The target is a glutaredoxin family protein from Acidobacteriota, or possibly one domain of it. The site combines helical, strand and loop residues, with hydrophobic side chains among charged ones.

Target sequence: MLHLTLYSRPGCHLCDDMKAAVTEVAETVPLQVQEIDISTDADLERRYGLEIPVLLVEGKKAAKYRVSVEDLRRILIGRT

Starting sequence of the 83-residue minibinder: DDVIEELERMIERAKIAVRELARRNPDNRELVDQLRDVLDDAEQRVDRLKRMKSSGGSGKSFRDKVEIVLYIIEQVMRRLRRQ

In silico complex, binder last:
Amino acid sequence: MLHLTLYSRPGCHLCDDMKAAVTEVAETVPLQVQEIDISTDADLERRYGLEIPVLLVEGKKAAKYRVSVEDLRRILIGRT
Amino acid sequence: DDVIEELERMIERAKIAVRELARRNPDNRELVDQLRDVLDDAEQRVDRLKRMKSSGGSGKSFRDKVEIVLYIIEQVMRRLRRQ
């Protein structure tokens, strides 16, 4: 079971797109995703605010801005 | 062709604004370094767009990559306006 973290902000269309890609991959790859709204945390805004959406896989940055479903599968399968 | 030149001009304007922020707020080095890193990323993406265009590439893939660069520049400028 892979643990993913998605850093996002409300009103962010690229964030919505990345969430959709993660949801689609989750249909076939065992994973848990925690979405975190960085606008509620000044430290996260400072660290990630210029790069959102940011996807971490097991705590390590794996993608930012956009990732295709195909590329995300490749990233996750390479971690199993 | 004109879109790549426009992206380059926008990035240059953003770099000037970051230099001004650094001058006004010398203690805000972390933010200035982050802005510079993000603009370097944007420049690298423009370089890839140039190579894609000279290879005859255009269409959806090209437009999608342009959109990411515009988004990056927008995030930088939005952050600068709050300073």

All structures and outcomes here are computed, so statements about binding are predictions with no affinity measurements behind them.

The binder's second helix meets the target's Arg46, Leu50 and Lys64. Its third helix reaches the target's Leu14, Ile52, Leu50, Tyr65 and Arg66. Every substitution is in the binder, and each variant is made from, and compared with, the best design so far, called the incumbent.

## Variant 1

Ile68, in the binder's third helix, packs against the target's Tyr65 and Arg66. What does I68T do?

The modelled interface improves, and I68T is carried forward. Thr68 still rests on Tyr65 and now hydrogen-bonds to Arg66, which also gains contact with the binder's Asp64. Threonine offers both a methyl and a hydroxyl, which probably suits a spot between an aromatic ring and a charged group.

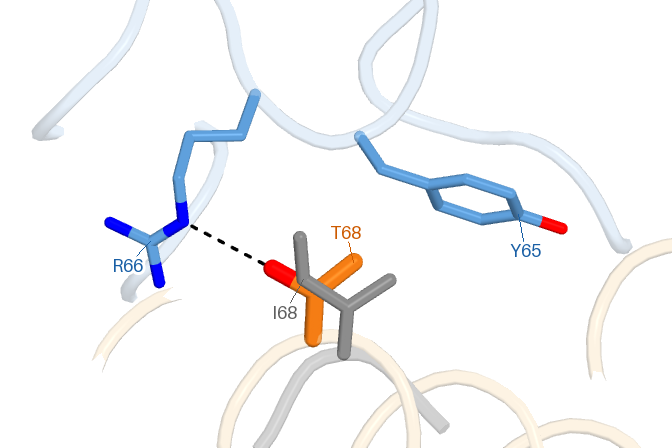
I68T beside the target's Tyr65 and Arg66, with the old side chain gray, the new one orange and target residues blue. Each close-up shows one of several predicted models, with close polar atoms joined by dashes; the text counts only contacts that most of the models share.

## Variant 2

One helical turn along, the binder's Ile72 also lies against the target's Tyr65. How does I72T fare?

Predicted binding is weaker. Thr72 still touches Tyr65, but the salt bridge from the binder's Asp41 to the target's Lys64 disappears. Here the hydroxyl finds no hydrogen-bond partner on the target, so hydrophobic surface is probably given up for nothing.

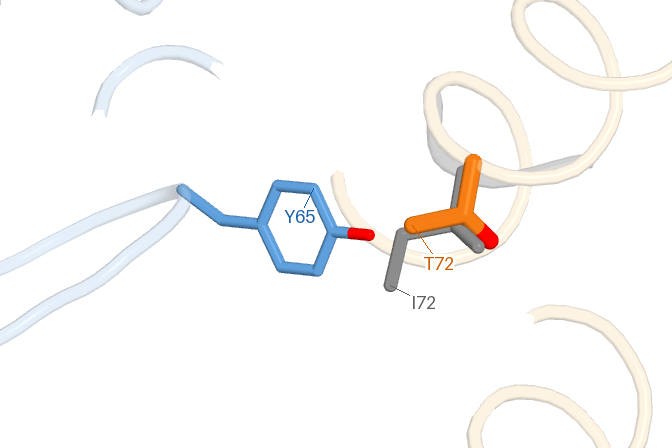
I72T with the target's Tyr65.

## Variant 3

The binder's Glu30 and Glu67 form salt bridges with the target's Arg46 and Arg66, respectively. Thr68 contacts the target's Tyr65 and Arg66, and Val76 grazes its Leu50. What follows from E30R/E67M/T68G/V76E?

The modelled interface deteriorates sharply, and the binder can no longer be placed reliably. Removing acidic partners of the arginines, adding a like charge and putting glycine in a helix could all contribute, but their effects cannot be separated.

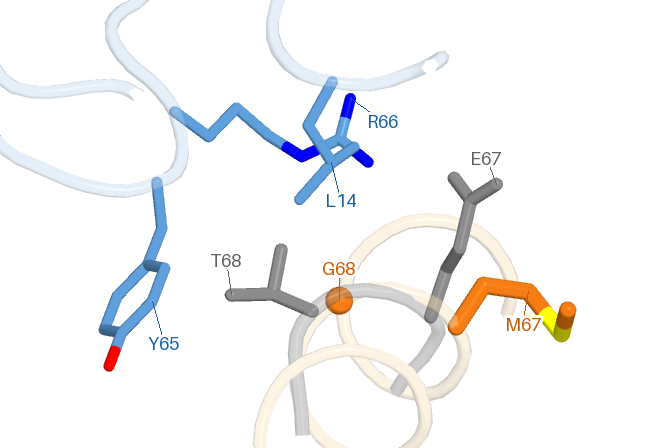
T68G and E67M, overlaid on the incumbent's pose, with the target's Leu14, Tyr65 and Arg66.

## Variant 4

The binder's Glu30 pairs with the target's Arg46, while Leu31 has no lasting contact. Tyr71 touches the target's Cys12, Leu14, Ile52 and Tyr65 and hydrogen-bonds to the Ile52 backbone. Arg79 rests on the target's Leu50. How does E30D/L31A/Y71W/R79L compare?

Predicted binding is essentially unchanged, so the incumbent stays. Trp71 preserves the tyrosine's contacts, including the hydrogen bond, and Leu79 keeps Leu50. The shorter Asp30 loses Arg46, while the binder's Arg45 and Gln75 settle against Tyr65 and Leu50, respectively. Gains and losses may cancel.

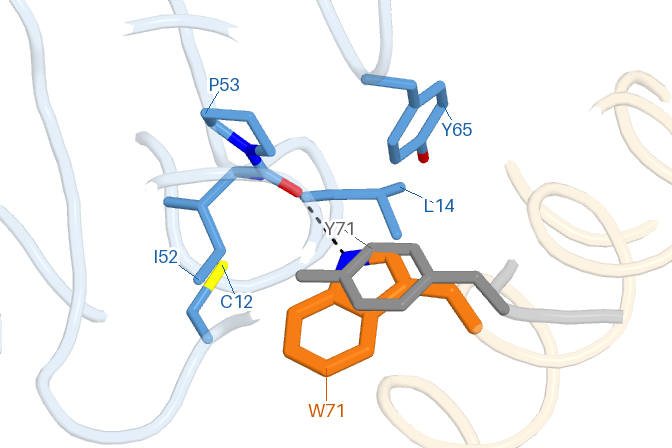
Y71W among the target's Cys12, Leu14, Ile52, Pro53 and Tyr65.

## Variant 5

The binder's Ile72 sits against the ring of the target's Tyr65. What is expected of I72S?

This variant is predicted to bind much worse. Ser72 still reaches Tyr65, so the survival of a contact says little about its quality. Serine is smaller and less hydrophobic than threonine, and the larger penalty suggests that the ring needs nonpolar cover from this position.

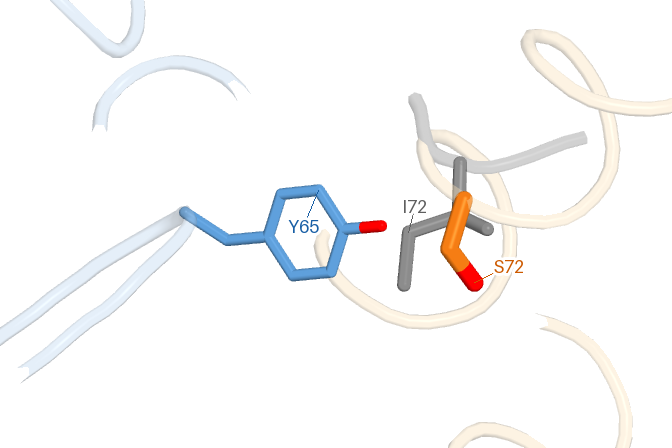
I72S with the target's Tyr65.

## Variant 6

I72F replaces the same isoleucine, next to the target's Tyr65, with an aromatic residue. Does that help or hurt?

It is expected to hurt badly, and no dependable binding arrangement emerges. Hydrophobicity alone seems insufficient: the rigid phenyl ring may be too large, or the wrong shape, for the space that isoleucine fills.

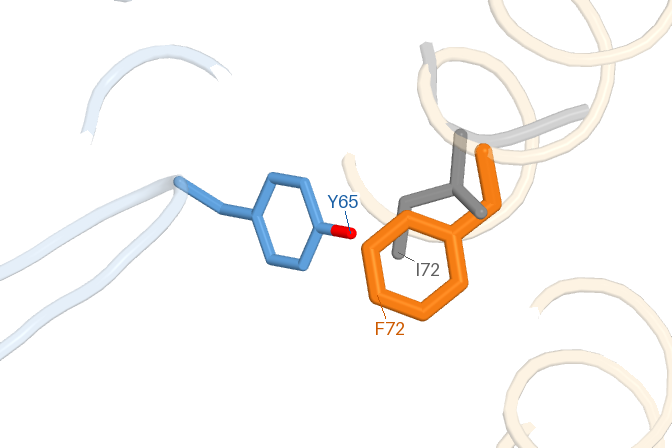
I72F with the target's Tyr65.

## Variant 7

Leu35, in the binder's second helix, packs against the target's Leu50. What is the effect of L35H?

The substitution is predicted to impair binding. His35 stays on Leu50, and the binder's Gln34 and Arg45 gain contacts with the target's Leu50 and Tyr65, respectively. The contacts alone do not explain the decline, though a polar imidazole is plausibly a poorer neighbor for Leu50 than another leucine.

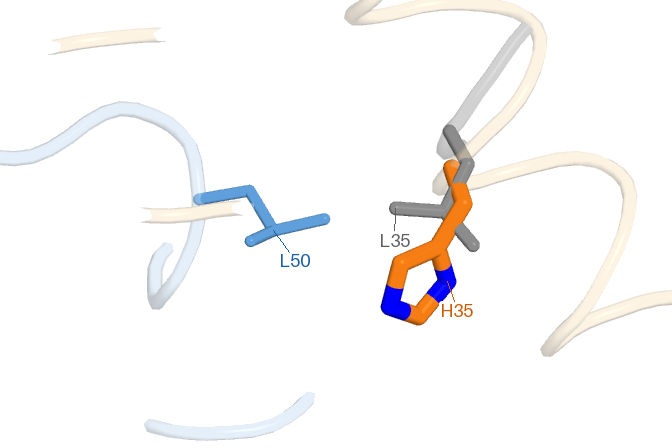
L35H with the target's Leu50.

## Variant 8

The binder's Gln34 hydrogen-bonds to the backbone of the target's Arg46, while Asp64 and Glu67 engage the target's Arg66. Tyr71 lies by the target's Leu14 and bonds to its Ile52 backbone. Where does Q34W/D64W/E67Y/Y71L lead?

Predicted binding is far weaker, with no trustworthy model of the complex. Bulky rings replace the acids around Arg66, and a leucine side chain cannot hydrogen-bond. Either could matter, as could crowding by Trp34.

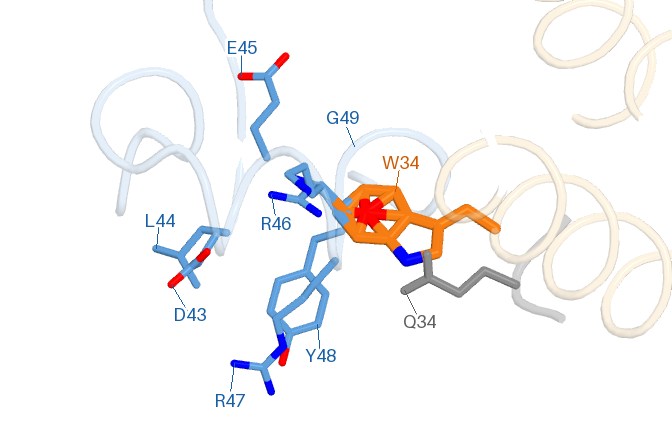
Q34W beside the target's stretch from Asp43 to Gly49, including Arg46.

## Variant 9

The binder's Asp41 forms a salt bridge with the target's Lys64. Asp64, Glu67 and Thr68 gather around the target's Arg66, with Thr68 also on Tyr65. What does D41H/D64E/E67M/T68I do?

The modelled interface deteriorates greatly. His41 and Glu64 only brush Lys64 and Arg66, respectively, and Met67 has no stable partner. Ile68 packs against Tyr65 and Arg66 without the hydrogen bond. Reversing the earlier I68T gain probably accounts for some of the loss, and the missing salt bridges may add to it.

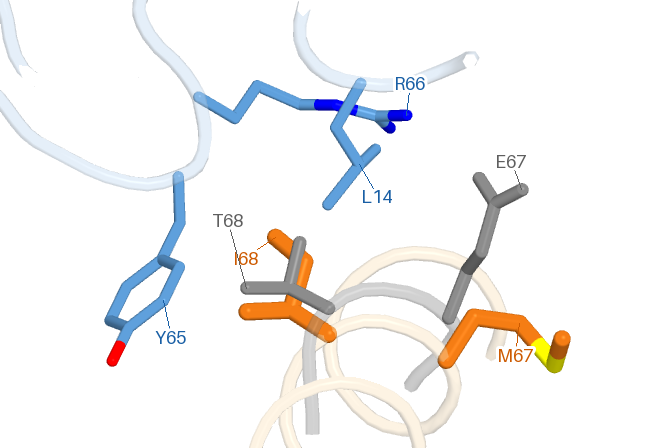
T68I and E67M with the target's Leu14, Tyr65 and Arg66.

## Variant 10

The binder's Arg45 lightly touches the target's Lys64 and Tyr65. Asp64, Ile72 and Arg79 lie against the target's Arg66, Tyr65 and Leu50, respectively. How does R45F/D64N/I72V/R79Q fare?

It is predicted to bind far worse. Phe45, Val72 and the binder's Asp41 all contact Tyr65, and Asn64 stays on Arg66, while Gln79 nearly loses Leu50. These contacts do not explain so large a drop. The lost charge at 64 and the smaller side chain at 72 are possible causes, but neither is isolated.

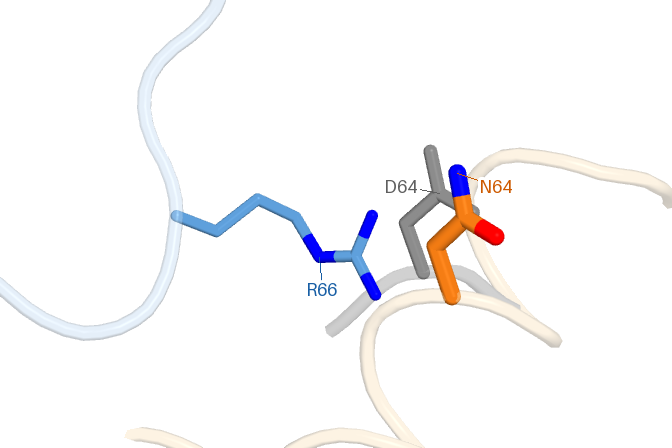
D64N with the target's Arg66.

## Variant 11

The binder's Thr68 rests on the target's Tyr65 and hydrogen-bonds to its Arg66. What happens with T68R?

Predicted binding becomes much weaker, and the binder's placement is uncertain. Arginine can form hydrogen bonds, but here it probably crowds a compact site and brings positive charge toward the already positive Arg66.

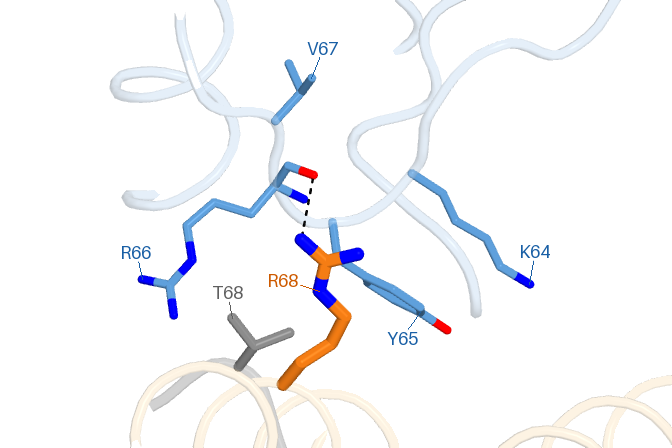
T68R with the target's Lys64, Tyr65, Arg66 and Val67.

## Variant 12

Gln75, in the binder's third helix, makes only glancing contact with the target's Arg9 and Leu50. How does Q75T compare?

The substitution is predicted to improve binding, and the variant becomes the incumbent. Thr75 packs against Leu50. Its short, branched side chain probably presents a better-defined nonpolar surface to the leucine than the flexible, amide-tipped glutamine does.

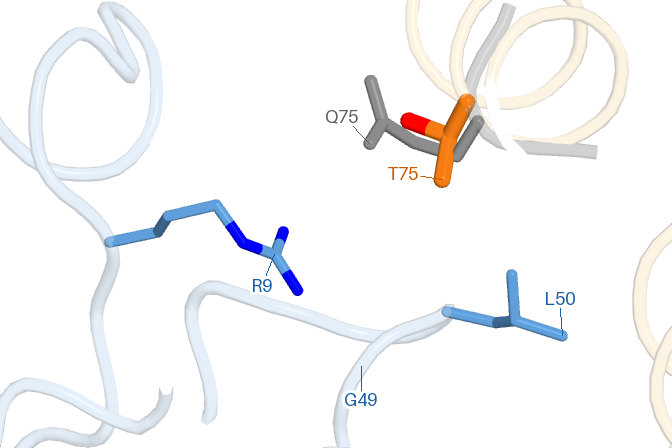
Q75T with the target's Arg9, Gly49 and Leu50.

## Variant 13

The binder's Asp64 lies against the target's Arg66. D64E keeps the charge and lengthens the side chain. What is the result?

The modelled interface is about as good as before, and Asp64 is retained. Glu64 only skims Arg66, and the binder's Tyr71 loses the target's Cys12, so neither close contact appears essential. D64E alone is therefore unlikely to explain the loss in variant 9.

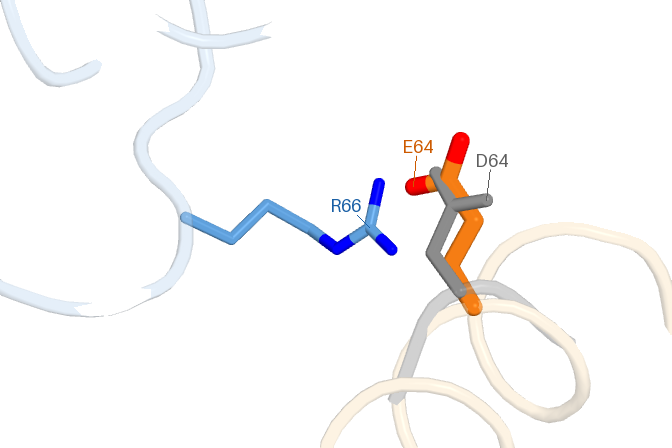
D64E with the target's Arg66.

## Variant 14

The binder's Leu35 meets the target's Leu50. What does L35E do to predicted binding?

It is expected to hurt severely, leaving no convincing bound arrangement. A carboxylate against leucine would give up water without gaining a charged partner. Together with the milder penalty for histidine, this suggests that position 35 needs a nonpolar side chain.

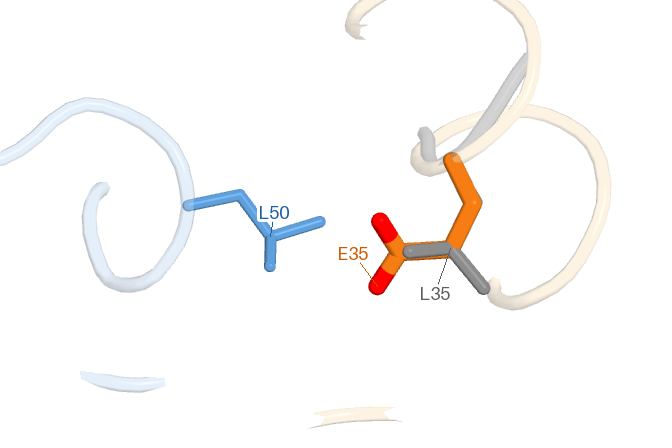
L35E, overlaid on the incumbent's pose, with the target's Leu50.

## Variant 15

The binder's Tyr71 touches the target's Cys12, Leu14 and Tyr65 and hydrogen-bonds to its Ile52 backbone. How does Y71V fare?

This variant is predicted to bind worse. Val71 retains only the contact with Leu14. Valine is short and has no side-chain donor, so reduced packing and the missing hydrogen bond are both plausible causes.

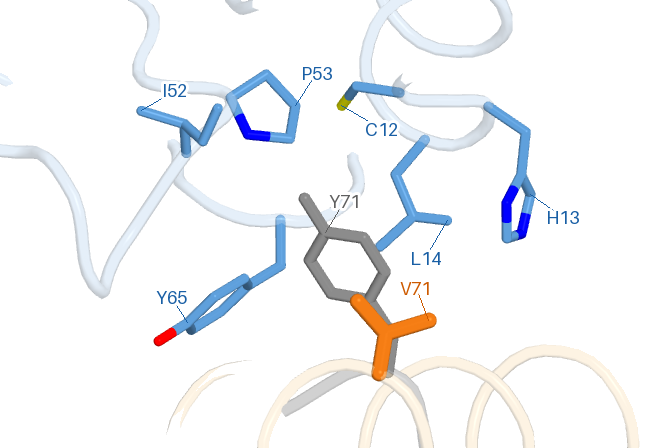
Y71V with the target's Cys12, His13, Leu14, Ile52, Pro53 and Tyr65.

## Variant 16

The binder's Leu31 grazes the target's Leu50, and Arg45 grazes its Lys64 and Tyr65. Asp41 pairs with Lys64, and Asp64 touches the target's Arg66. What follows from L31V/D41L/R45L/D64S?

The modelled interface deteriorates drastically, and the binder has no well-defined position. Removing the acids that face Lys64 and Arg66 is a reasonable explanation, although no individual substitution can be blamed.

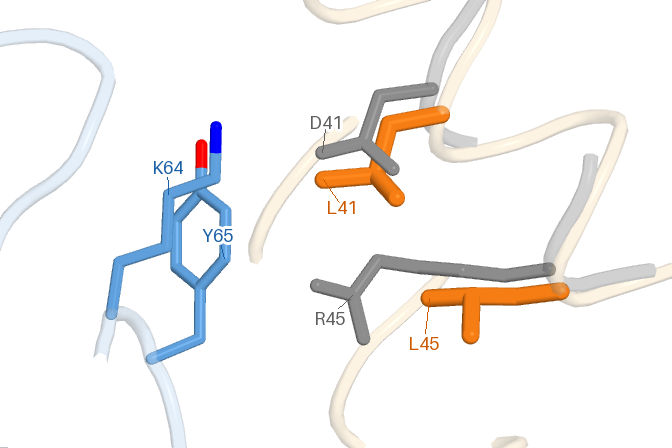
D41L and R45L with the target's Lys64 and Tyr65.

## Variant 17

Along the binder's second helix, Glu30 and Gln34 engage the target's Arg46, Val38 touches its Leu50, and Asp41 pairs with its Lys64. What is expected of E30D/Q34W/V38I/D41Y?

Predicted binding is much weaker, and the docking is unreliable. Added bulk at 34, 38 and 41 may hold the helix off the target, and tyrosine cannot replace the salt bridge to Lys64. E30D also appears in the neutral variant 4, making it a less likely cause.

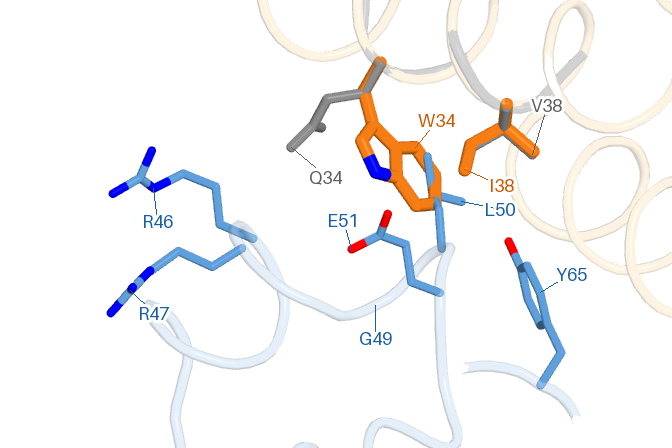
Q34W and V38I, overlaid on the incumbent's pose, with target residues including Arg46, Leu50 and Tyr65.

## Variant 18

The binder's Asp1 and Val76 have no persistent target contact, and Arg45 brushes the target's Lys64 and Tyr65. Tyr71 touches the target's Cys12, Leu14 and Tyr65 and bonds to its Ile52 backbone. How does D1S/R45L/Y71H/V76A compare?

Predicted binding is stronger, and all four substitutions are carried forward. His71 keeps Leu14 and the Ile52 hydrogen bond. Ser1 and Leu45 make no lasting contact, and Ala76 just reaches the target's Leu50. Elsewhere, the binder's Asp41 gains packing and a hydrogen bond with Tyr65, and its Glu67 meets Leu14. Smaller side chains may let the helices settle closer, but the credit belongs to the combination.

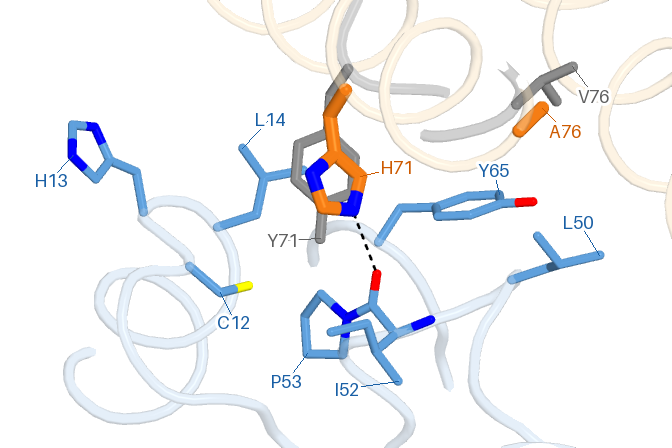
Y71H and V76A with target residues including Leu14, Leu50, Ile52 and Tyr65.

## Variant 19

In the new incumbent, Ile72 still packs against the target's Tyr65. What does I72T do in this setting?

It is predicted to impair binding greatly, a larger penalty than in variant 2. Thr72 now scarcely reaches Tyr65. With His71 no longer covering that ring as tyrosine did, the interface may depend more on Ile72.

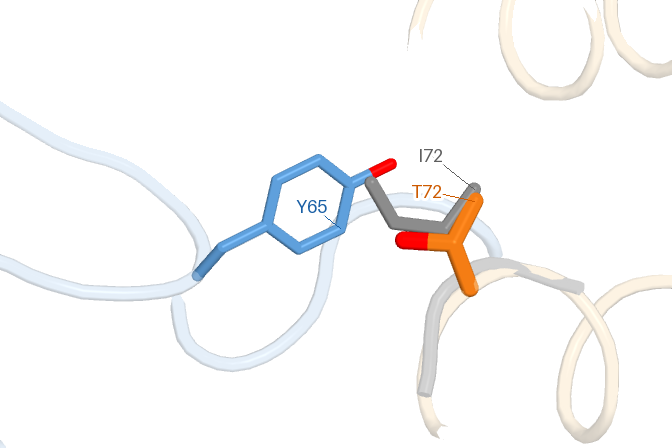
I72T with the target's Tyr65.

## The overall best

Variant 18 is the best design, carrying D1S/R45L/I68T/Y71H/Q75T/V76A. It is predicted to bind far better than the starting design, and its interface is modelled with confidence.

Final sequence: SDVIEELERMIERAKIAVRELARRNPDNRELVDQLRDVLDDAEQLVDRLKRMKSSGGSGKSFRDKVETVLHIIETAMRRLRRQ

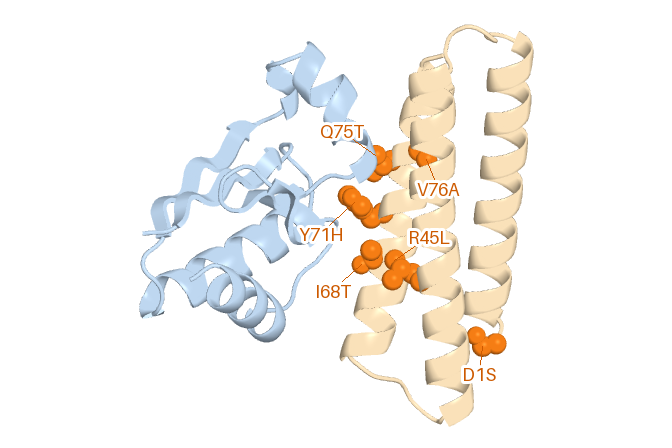
The final complex, with the target pale blue, the binder pale orange and side chains that differ from the start shown as orange spheres.

## What this target wants

The predictions favor well-fitted nonpolar contact with the target's Tyr65 and Leu50. At Tyr65, binder position 72 does best with isoleucine, and position 68 with threonine, which also hydrogen-bonds to the target's Arg66. Around Leu50, the favored binder has Leu35 and Thr75, supported by Val38 and Arg79.

At binder position 71, the predictions favor a ring that can touch the target's Leu14 and donate a hydrogen bond to its Ile52 backbone. Tyrosine does this, as do tryptophan and histidine, though those two are seen only alongside other substitutions.

The favored design also matches the target's basic residues with acids: the binder's Asp41 faces Lys64, its Asp64 and Glu67 face Arg66, and its Glu30 faces Arg46, whose backbone bonds to the binder's Gln34. Evidence for these pairings comes mostly from combined substitutions, and the Glu30 bridge may be dispensable. The charge match is imperfect, since Asp41 and Glu67 also lie near the target's acidic Glu51 and Asp17, respectively.

In the binder, the predictions argue against polar or charged residues at 35, arginine at 68, valine at 71, small polar residues or phenylalanine at 72, and combinations that strip away the acids facing the target's Lys64 and Arg66.